# Interface mutations in a nanobody against a FadR-family transcriptional regulator

The target is a DNA-binding transcriptional regulator of the FadR family, possibly one domain of it: MSAEGVSALQAQMTALRAIAPARSGNVFEETIECLLQIIRLGIIPPGQRFPPERELADQLGISRATLREAISELQSAGWVNVRRGRGGGTFVTKSRAEAAAGDAGSGSGVSAGARTKRIDDSPGSGFSPEEVDDTLMWRKVIEIGIAEVAAAQDLTAAQRGQLASALDASRASDMASYRRLDSQLHLTWAQMTGSPSLVRSMVESRTRANKLLERIPMIEPNLVHSHEQHRHIHEAILAGDSEAARSAMAEHLDGTAALLRGFLAAPQ

The binder is a nanobody, its residues numbered sequentially along the chain, and it started as: QVQLVESGGGLVQPGGRLRLSCAASGFTDDKYIVQWYRQSPGTERELVAAIYIGSGTTDYGDSVKGRFTISRDNAKTTVYLEMNSLKPEDTATYYCSAFDRYELYWGRGTQVTVSS

Predicted starting complex, target first:
């Protein structure tokens, strides 16, 4: 094979790899990553319990055996504690900071949201403009589509109750709990789609977006505005108005993106 | 077009006072937030204070609560930062910023130096 033929083959192989699935084909590894993201987002806070394994496996679209293996790995790594018997289940370990008074925990990375002013200036740890643009674009596609699809569903009374509870919790949040409860609200919208793939995509979208949003401080006026926008999205979904849900989510995400981009472009 | 012009910075002794001003122009309504940030060389940019122009709702960074006050004039075109009980740790460039839900704008900054 000539040098030109080898180069052409290498280019073809590179192109095929670029269009291969973004995730590994290993459902076990994907499940671990999803559960870690759920913990890091604070969706299940330190000391709290995951849903029963059957329900969680159904929501994630995986077998109970795969979920059990992933939970076992997370327990070995110190992210969760499995308790047996009545009142048992899978519990997120308390944060290292909270556990430092009594024990060194593995939950420090998921003691989320309280440290919004830290700027990581380690070499190679910053986000490039390309990474920011990619994250914001991906977030818009996923979350706007989720809102549109959620509004198209025939929601049960139980699902309407879940939506109302998530909205109320987010509106009652304080500065320390806001990112966690905001993420729970967005995840609840994804659950209304009935698509495990969209649920996992929302978890990833929130994880990537929250890393960027840690770069800007939360302030009361911005939170008040976000709560109003959340209400509009909620109302559109309950009304079954897919176009209104799409538009309300777009406005919410565009405003957040403008804030983030403006802060990252601040004078040095 | 939106413009933010800061003024009032300078040199002051510890325990002293300063008043910073941010003249904001080019907004079409009062539905925007004005913020003060500060940054010392080699440190993180830090939120100092924020005010929503429409309602007057305010917020403050933890390091300045009780010492600094943000306010706006009656015409809603100038935002003030009253800085009392100044400490050497308050030495920084202070930036005015505004967010109108579509863009975040920055002023050029004004220097505040607290030194004996």

Everything below, structures and outcomes alike, was computed rather than measured: the outcomes are in silico predictions of binding, taken from how a model scored the interface.

## CDR3 position 104 and nearby loops

The binder was altered by Y102R and L104D together. Its predicted grip on the target was thereby greatly loosened, and the baseline stayed as it was. In the baseline, the CDR3 residue L104 lay against L259, G262 and F263 on a target helix, while Y102 made only slight contact with A258. The mutant's contacts could not be modelled reliably. A negative charge at 104 probably suited that greasy patch poorly, but the two mutations were not separated.

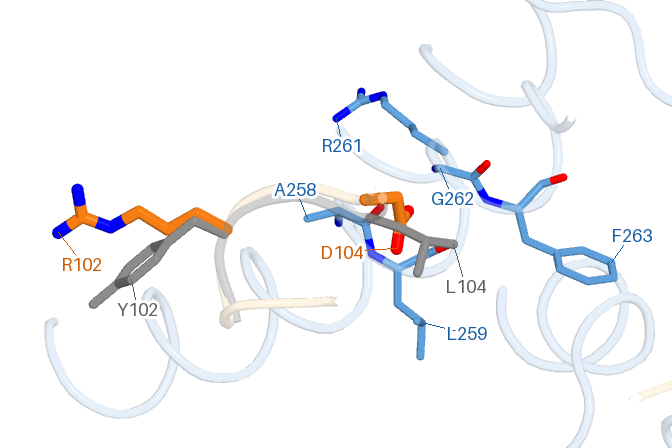
Close-up of L104D and Y102R laid onto the earlier design's pose, with the old side chains gray, the new ones orange and target residues including L259, G262 and F263 blue. Only one of the repeated predictions is pictured each time, with dashes for its possible hydrogen bonds; the text goes by what most predictions agree on, which may be fewer bonds.

With L104T, the predicted hold of the binder on the target loosened greatly, so L104 was kept. This mutant changed only the residue facing L259, G262 and F263, and the model gave no dependable placement for the threonine. Threonine is smaller than leucine and carries a hydroxyl, which likely cost nonpolar contact with the helix.

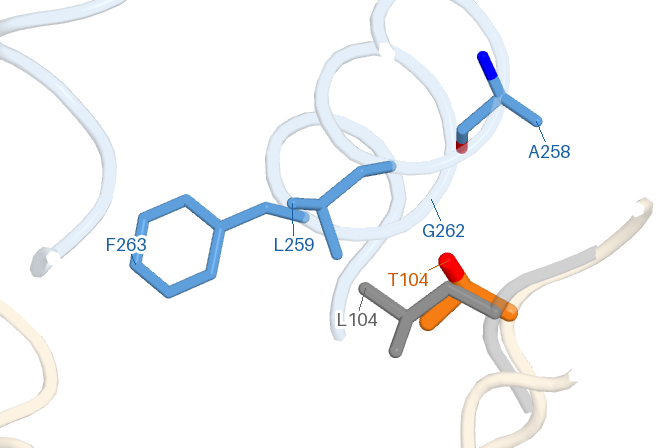
Close-up of L104T laid onto the earlier design's pose, with target residues A258, L259, G262 and F263.

Quick pass on Y52E with L104A: the pair was predicted to hurt binding badly, and neither mutation was carried forward. Y52, in CDR2, had rested on the target's P221, while L104 held its place against L259, G262 and F263. Neither new side chain could be placed with confidence. Alanine offers much less nonpolar surface than leucine, a plausible part of the loss, though Y52E may have contributed as much.

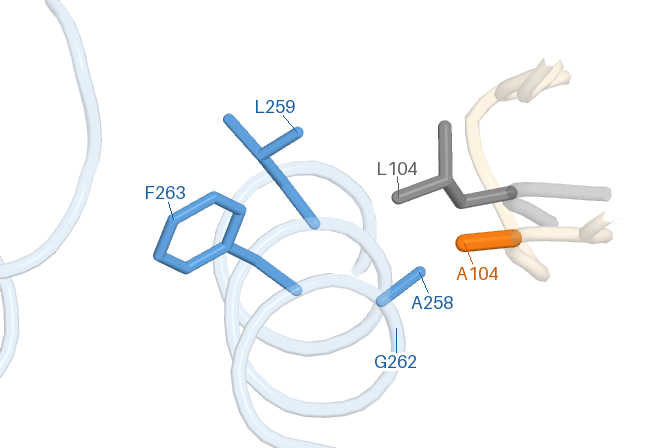
Close-up of L104A, with target residues A258, L259, G262 and F263.

## CDR1 and the CDR3 tip

Judged against the baseline, the mutant carrying I33L and Y102G had a far looser predicted hold on the target, and the baseline was retained. I33, in CDR1, had packed against P221 and N222 of the target, and Y102 had only grazed A258. No trustworthy contacts were available for either replacement. Leucine is as nonpolar as isoleucine but differently branched, so shape may have mattered at 33; the pairing leaves this open.

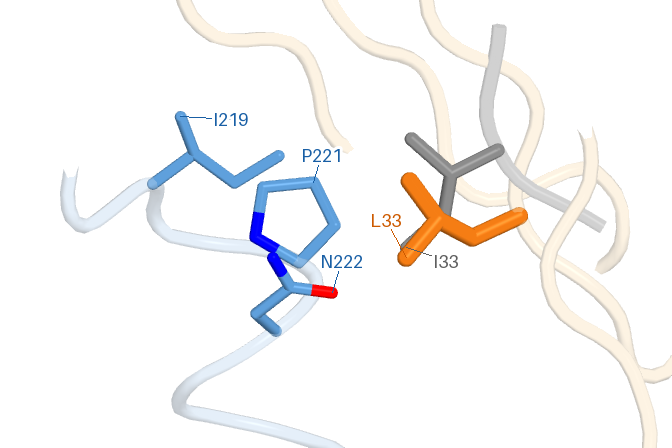
Close-up of I33L, with target residues I219, P221 and N222.

R101Y likely favored complex formation: the model predicted a plain improvement, and the mutant became the new baseline. Both the old arginine and the new tyrosine, in CDR3, packed on the target's H225. Elsewhere, I33 gained contact with I219, Y95 lost its contact with P267, and D59 came close to the like-charged E220. The tyrosine's aromatic ring was perhaps a better partner for the histidine than a charged, flexible chain.

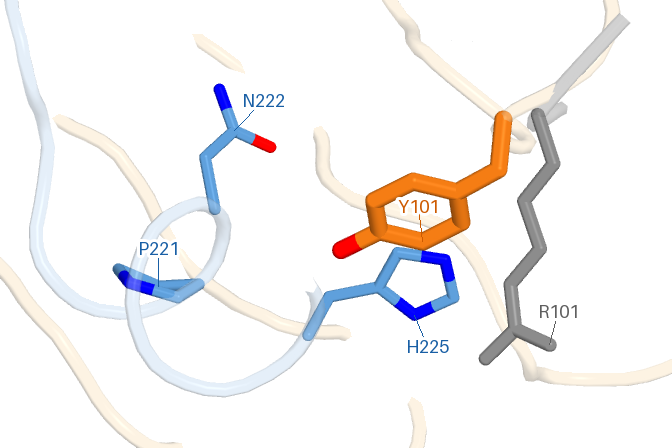
Close-up of R101Y, with target residues P221, N222 and H225.

In comparison to the baseline, the binder carrying Y101E showed a large predicted loss of affinity for the target, and Y101 was kept. The glutamate still packed on H225 and added a hydrogen bond to it. F99 also gained contact with G255, while I33 lost I219. These contacts do not account for so large a drop, though the loss of the aromatic ring may have been part of it.

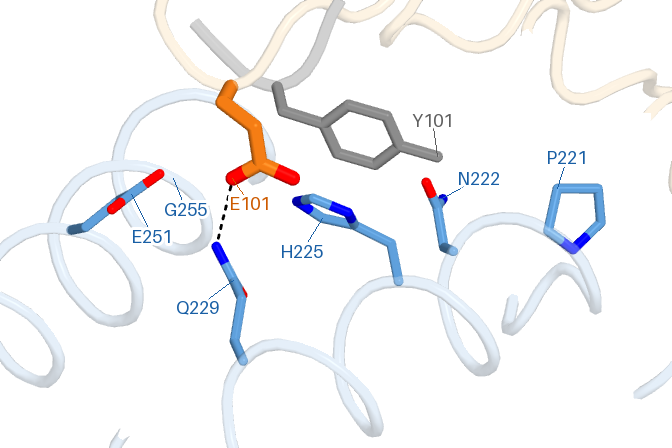
Close-up of Y101E, with target residues including H225, Q229, E251 and G255.

## CDR3 positions 99 and 101, with another look at 52 and 104

The binder was altered by F99L. Its predicted grip on the target was thereby greatly loosened, and the mutation was dropped. In the baseline, F99 of CDR3 packed on the target's helical residues A258 and L259. The leucine's contacts were not resolved with confidence. Leucine is nonpolar too, so the missing aromatic ring is the likelier reason.

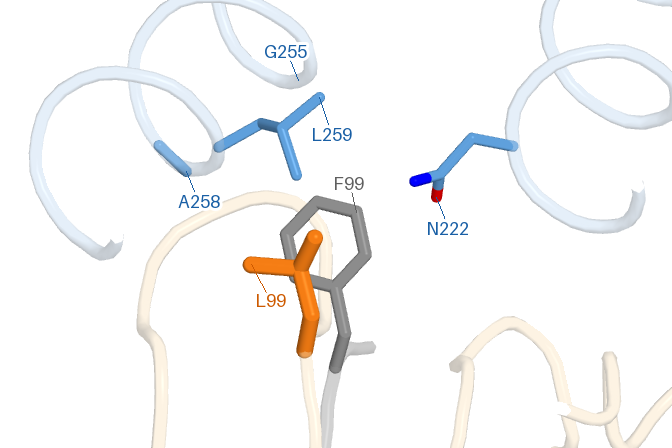
Close-up of F99L, with target residues N222, G255, A258 and L259.

With F99Y, the predicted hold of the binder on the target loosened plainly, and F99 remained in the baseline. The tyrosine still packed on L259 but lost A258; it picked up N222 and a hydrogen bond from its side chain to the backbone of G255. The added hydroxyl probably fitted a mostly nonpolar site less well, and the new hydrogen bond did not make up for it.

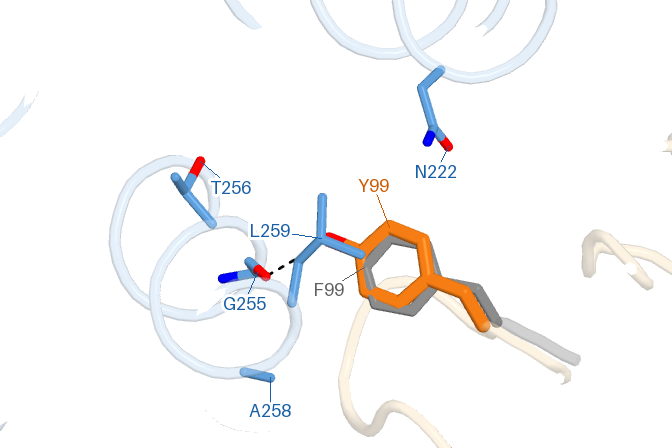
Close-up of F99Y, with target residues N222, G255, T256, A258 and L259.

Quick pass on Y52R with L104K: together they were predicted to hurt binding badly, so the baseline did not change. Y52 had packed on P221, and L104 on L259, G262 and F263. The model did not settle on a reliable arrangement for either new residue. Placing a positive charge against the nonpolar patch around L104 was probably unfavorable, but the share owed to Y52R is unknown.

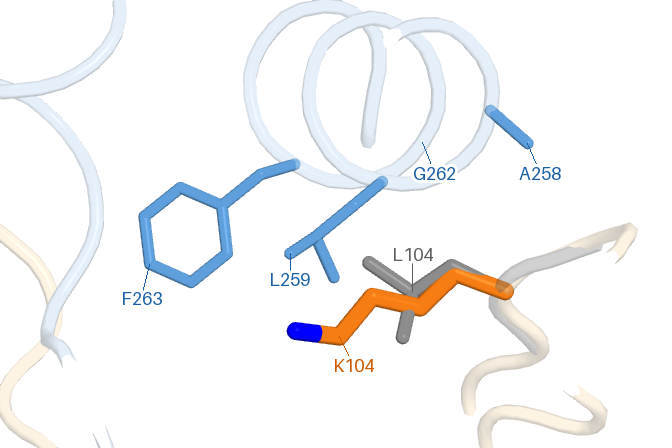
Close-up of L104K laid onto the earlier design's pose, with target residues A258, L259, G262 and F263.

Judged against the baseline, the Y101G mutant's predicted hold on the target was looser, and Y101 stayed. Glycine gave up the packing on H225 and made only faint contact with G255. F99 gained G255, but I33 lost I219, L47 lost P217 and L104 lost L259. Having no side chain at 101 likely removed a useful aromatic contact.

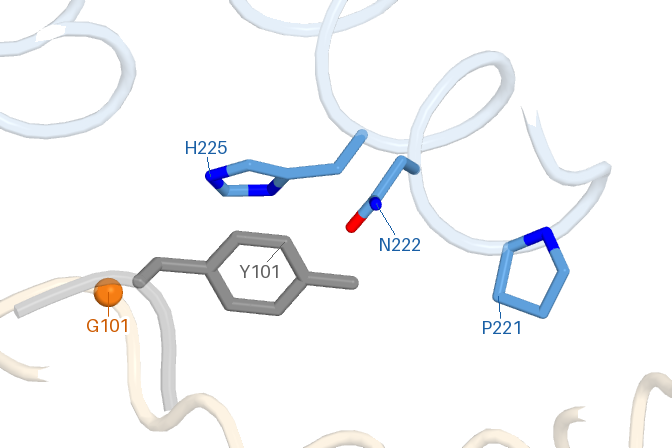
Close-up of Y101G, with target residues P221, N222 and H225.

F99P likely disfavored complex formation, with a large predicted loss, and it was not carried forward. F99 had packed on A258 and L259; where the proline would sit was uncertain in the model. Proline lacks the aromatic ring and also restricts the loop's backbone, and either could have contributed.

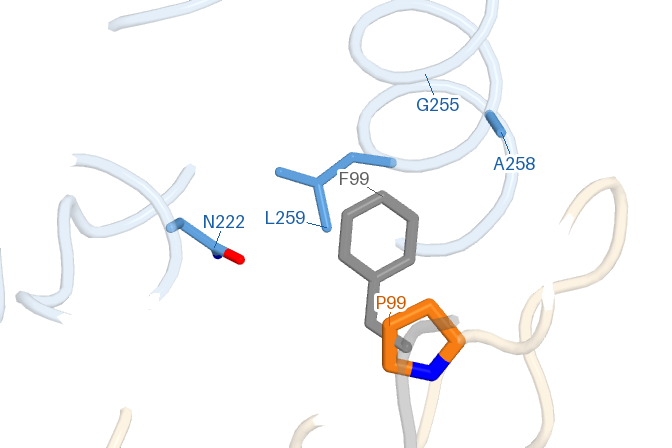
Close-up of F99P laid onto the earlier design's pose, with target residues N222, G255, A258 and L259.

## CDR2 and the nonpolar contacts of CDR3

In comparison to the baseline, the binder carrying T57I and L104V showed a predicted gain in affinity for the target, and both mutations entered the new baseline. T57, in CDR2, had made slight contact with P221; I57 packed on E220, P221 and V224. V104 kept all three of leucine's partners, L259, G262 and F263. In the framework, Y37 reached I119, and R45 both packed on I119 and formed a backbone-to-backbone hydrogen bond with it, while losing its side-chain bond to the backbone of P267. D59 was no longer listed close to E220. The larger nonpolar side chain at 57 offers a likely reason, but the mutations were not tested apart.

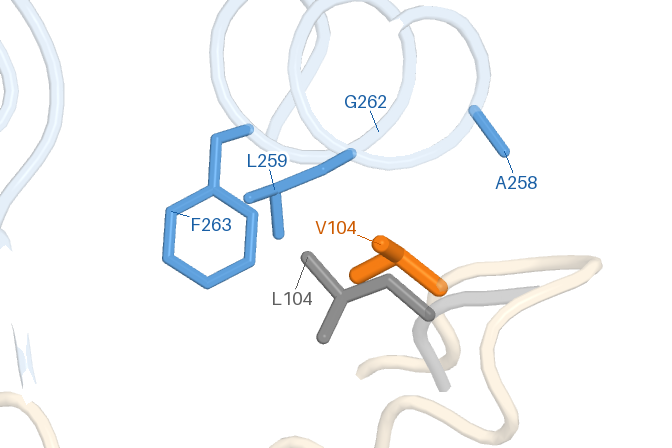
Close-up of L104V, with target residues A258, L259, G262 and F263.

The binder was altered by I51L and F99K together. Its predicted grip on the target was thereby greatly loosened, and the baseline held. I51, in CDR2, had no steady contact with the target, whereas F99 packed on A258 and L259. Neither replacement could be positioned dependably. Lysine swaps an aromatic ring for a charged chain, a probable cost at 99, although I51L was not isolated.

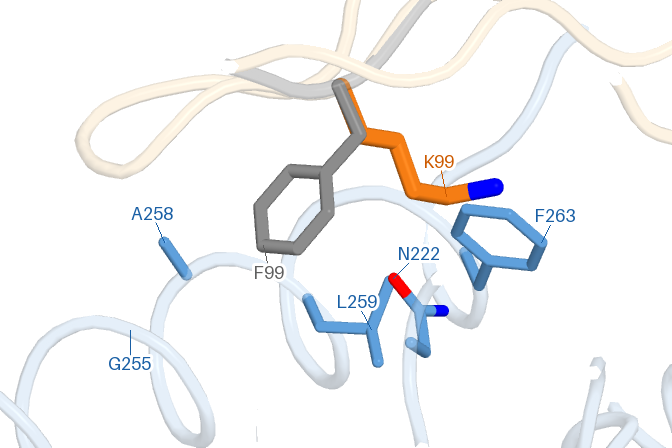
Close-up of F99K laid onto the earlier design's pose, with target residues N222, G255, A258, L259 and F263.

## CDR1 position 35 and the CDR2 and CDR3 loops

With Q35V and I57L, the predicted hold of the binder on the target loosened greatly, and neither mutation was kept. Q35, in CDR1, had packed on I219; V35 moved to F263 instead. L57 kept P221 and V224 but lost E220. F99 gained G262 and F263, and Y101 gained D254, yet I33 lost I219, P221 and N222. Losing that nonpolar CDR1 contact may explain much of the drop, whichever mutation caused it.

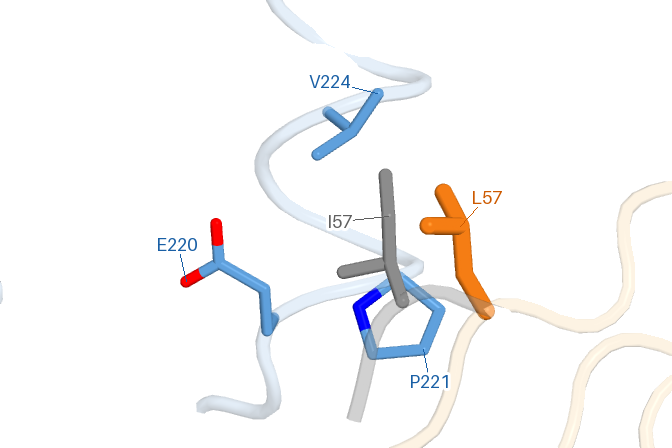
Close-up of I57L, with target residues E220, P221 and V224.

Quick pass on S97T: it was predicted to help binding, and the mutant became the new baseline. S97, in CDR3, had only brushed F263, and T97 had no steady contact with the target. No other contact change was noted, so the contacts do not explain the gain.

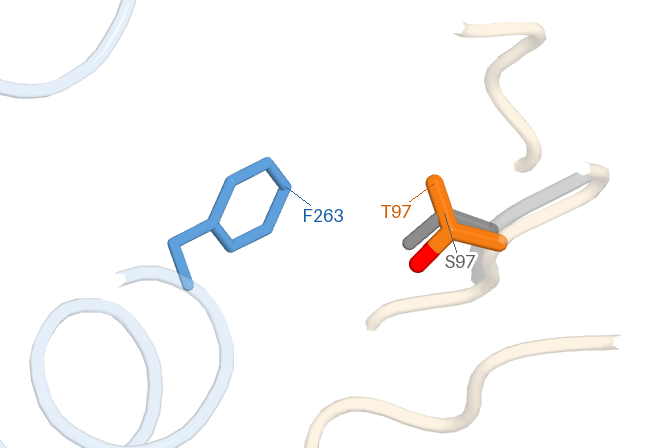
Close-up of S97T, with target residue F263.

Judged against the baseline, the Q35M mutant's predicted hold on the target was looser, and Q35 was retained. Methionine kept the packing on I219 and added F263, while I57 lost E220. The extra contact did not bring a gain; replacing a polar side chain with a nonpolar one may have carried a cost that the contacts do not show.

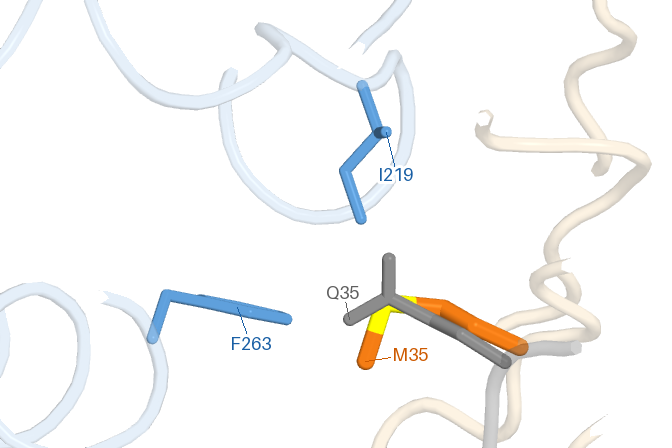
Close-up of Q35M, with target residues I219 and F263.

S55D likely left complex formation unaffected, as the predicted outcome was about the same, and the baseline was not replaced. Neither S55 nor D55, in CDR2, had a steady contact with the target. The one change noted was E44 losing its packing on I119. With no direct contact at 55, a small effect is unsurprising.

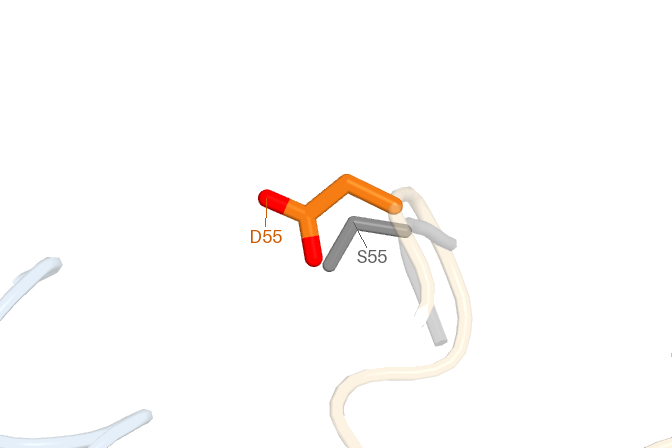
Close-up of S55D, with no target residue close enough to be drawn.

The overall best design carried R101Y, T57I, L104V and S97T, and its predicted binding was far better than the starting design's: QVQLVESGGGLVQPGGRLRLSCAASGFTDDKYIVQWYRQSPGTERELVAAIYIGSGITDYGDSVKGRFTISRDNAKTTVYLEMNSLKPEDTATYYCTAFDYYEVYWGRGTQVTVSS

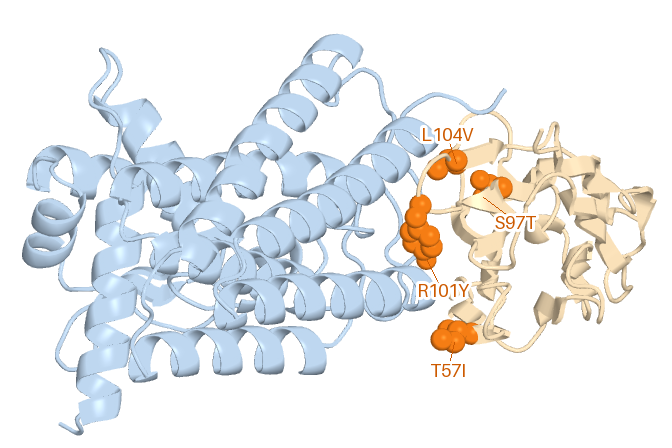
The whole final complex, with the target pale blue, the binder pale orange and the side chains that differ from the start shown as orange spheres.

## What this target wants from a binder

The predictions favored a nonpolar CDR3 surface against the target helix containing A258, L259, G262 and F263. Position 99 called for phenylalanine: leucine, proline and tyrosine each lost ground alone, and lysine did so alongside I51L. Position 104 suited a branched nonpolar residue. Valine was accepted in company with T57I, whereas threonine failed alone, and alanine, aspartate and lysine appeared only in losing pairs.

At 101, facing H225, tyrosine was preferred over arginine, glutamate and glycine. In CDR2, isoleucine at 57 packed well on E220, P221 and V224, but its own contribution was never isolated. In CDR1, glutamine at 35 was favored over methionine, and I33 is best kept for its contacts with I219, P221 and N222, though it was changed only alongside Y102G. Y52, which met P221, was likewise never tested alone.

The framework also contributed in the final model: R45 formed a salt bridge with D121, E46 with R118, and D59 of CDR2 with K117. None of these was mutated, so keeping them is a precaution. Threonine at 97 was favored without a visible reason, and aspartate at 55 made little difference. Above all, the predictions advise against charged or polar replacements at 99 and 104, and against trusting an added contact or hydrogen bond to guarantee a gain.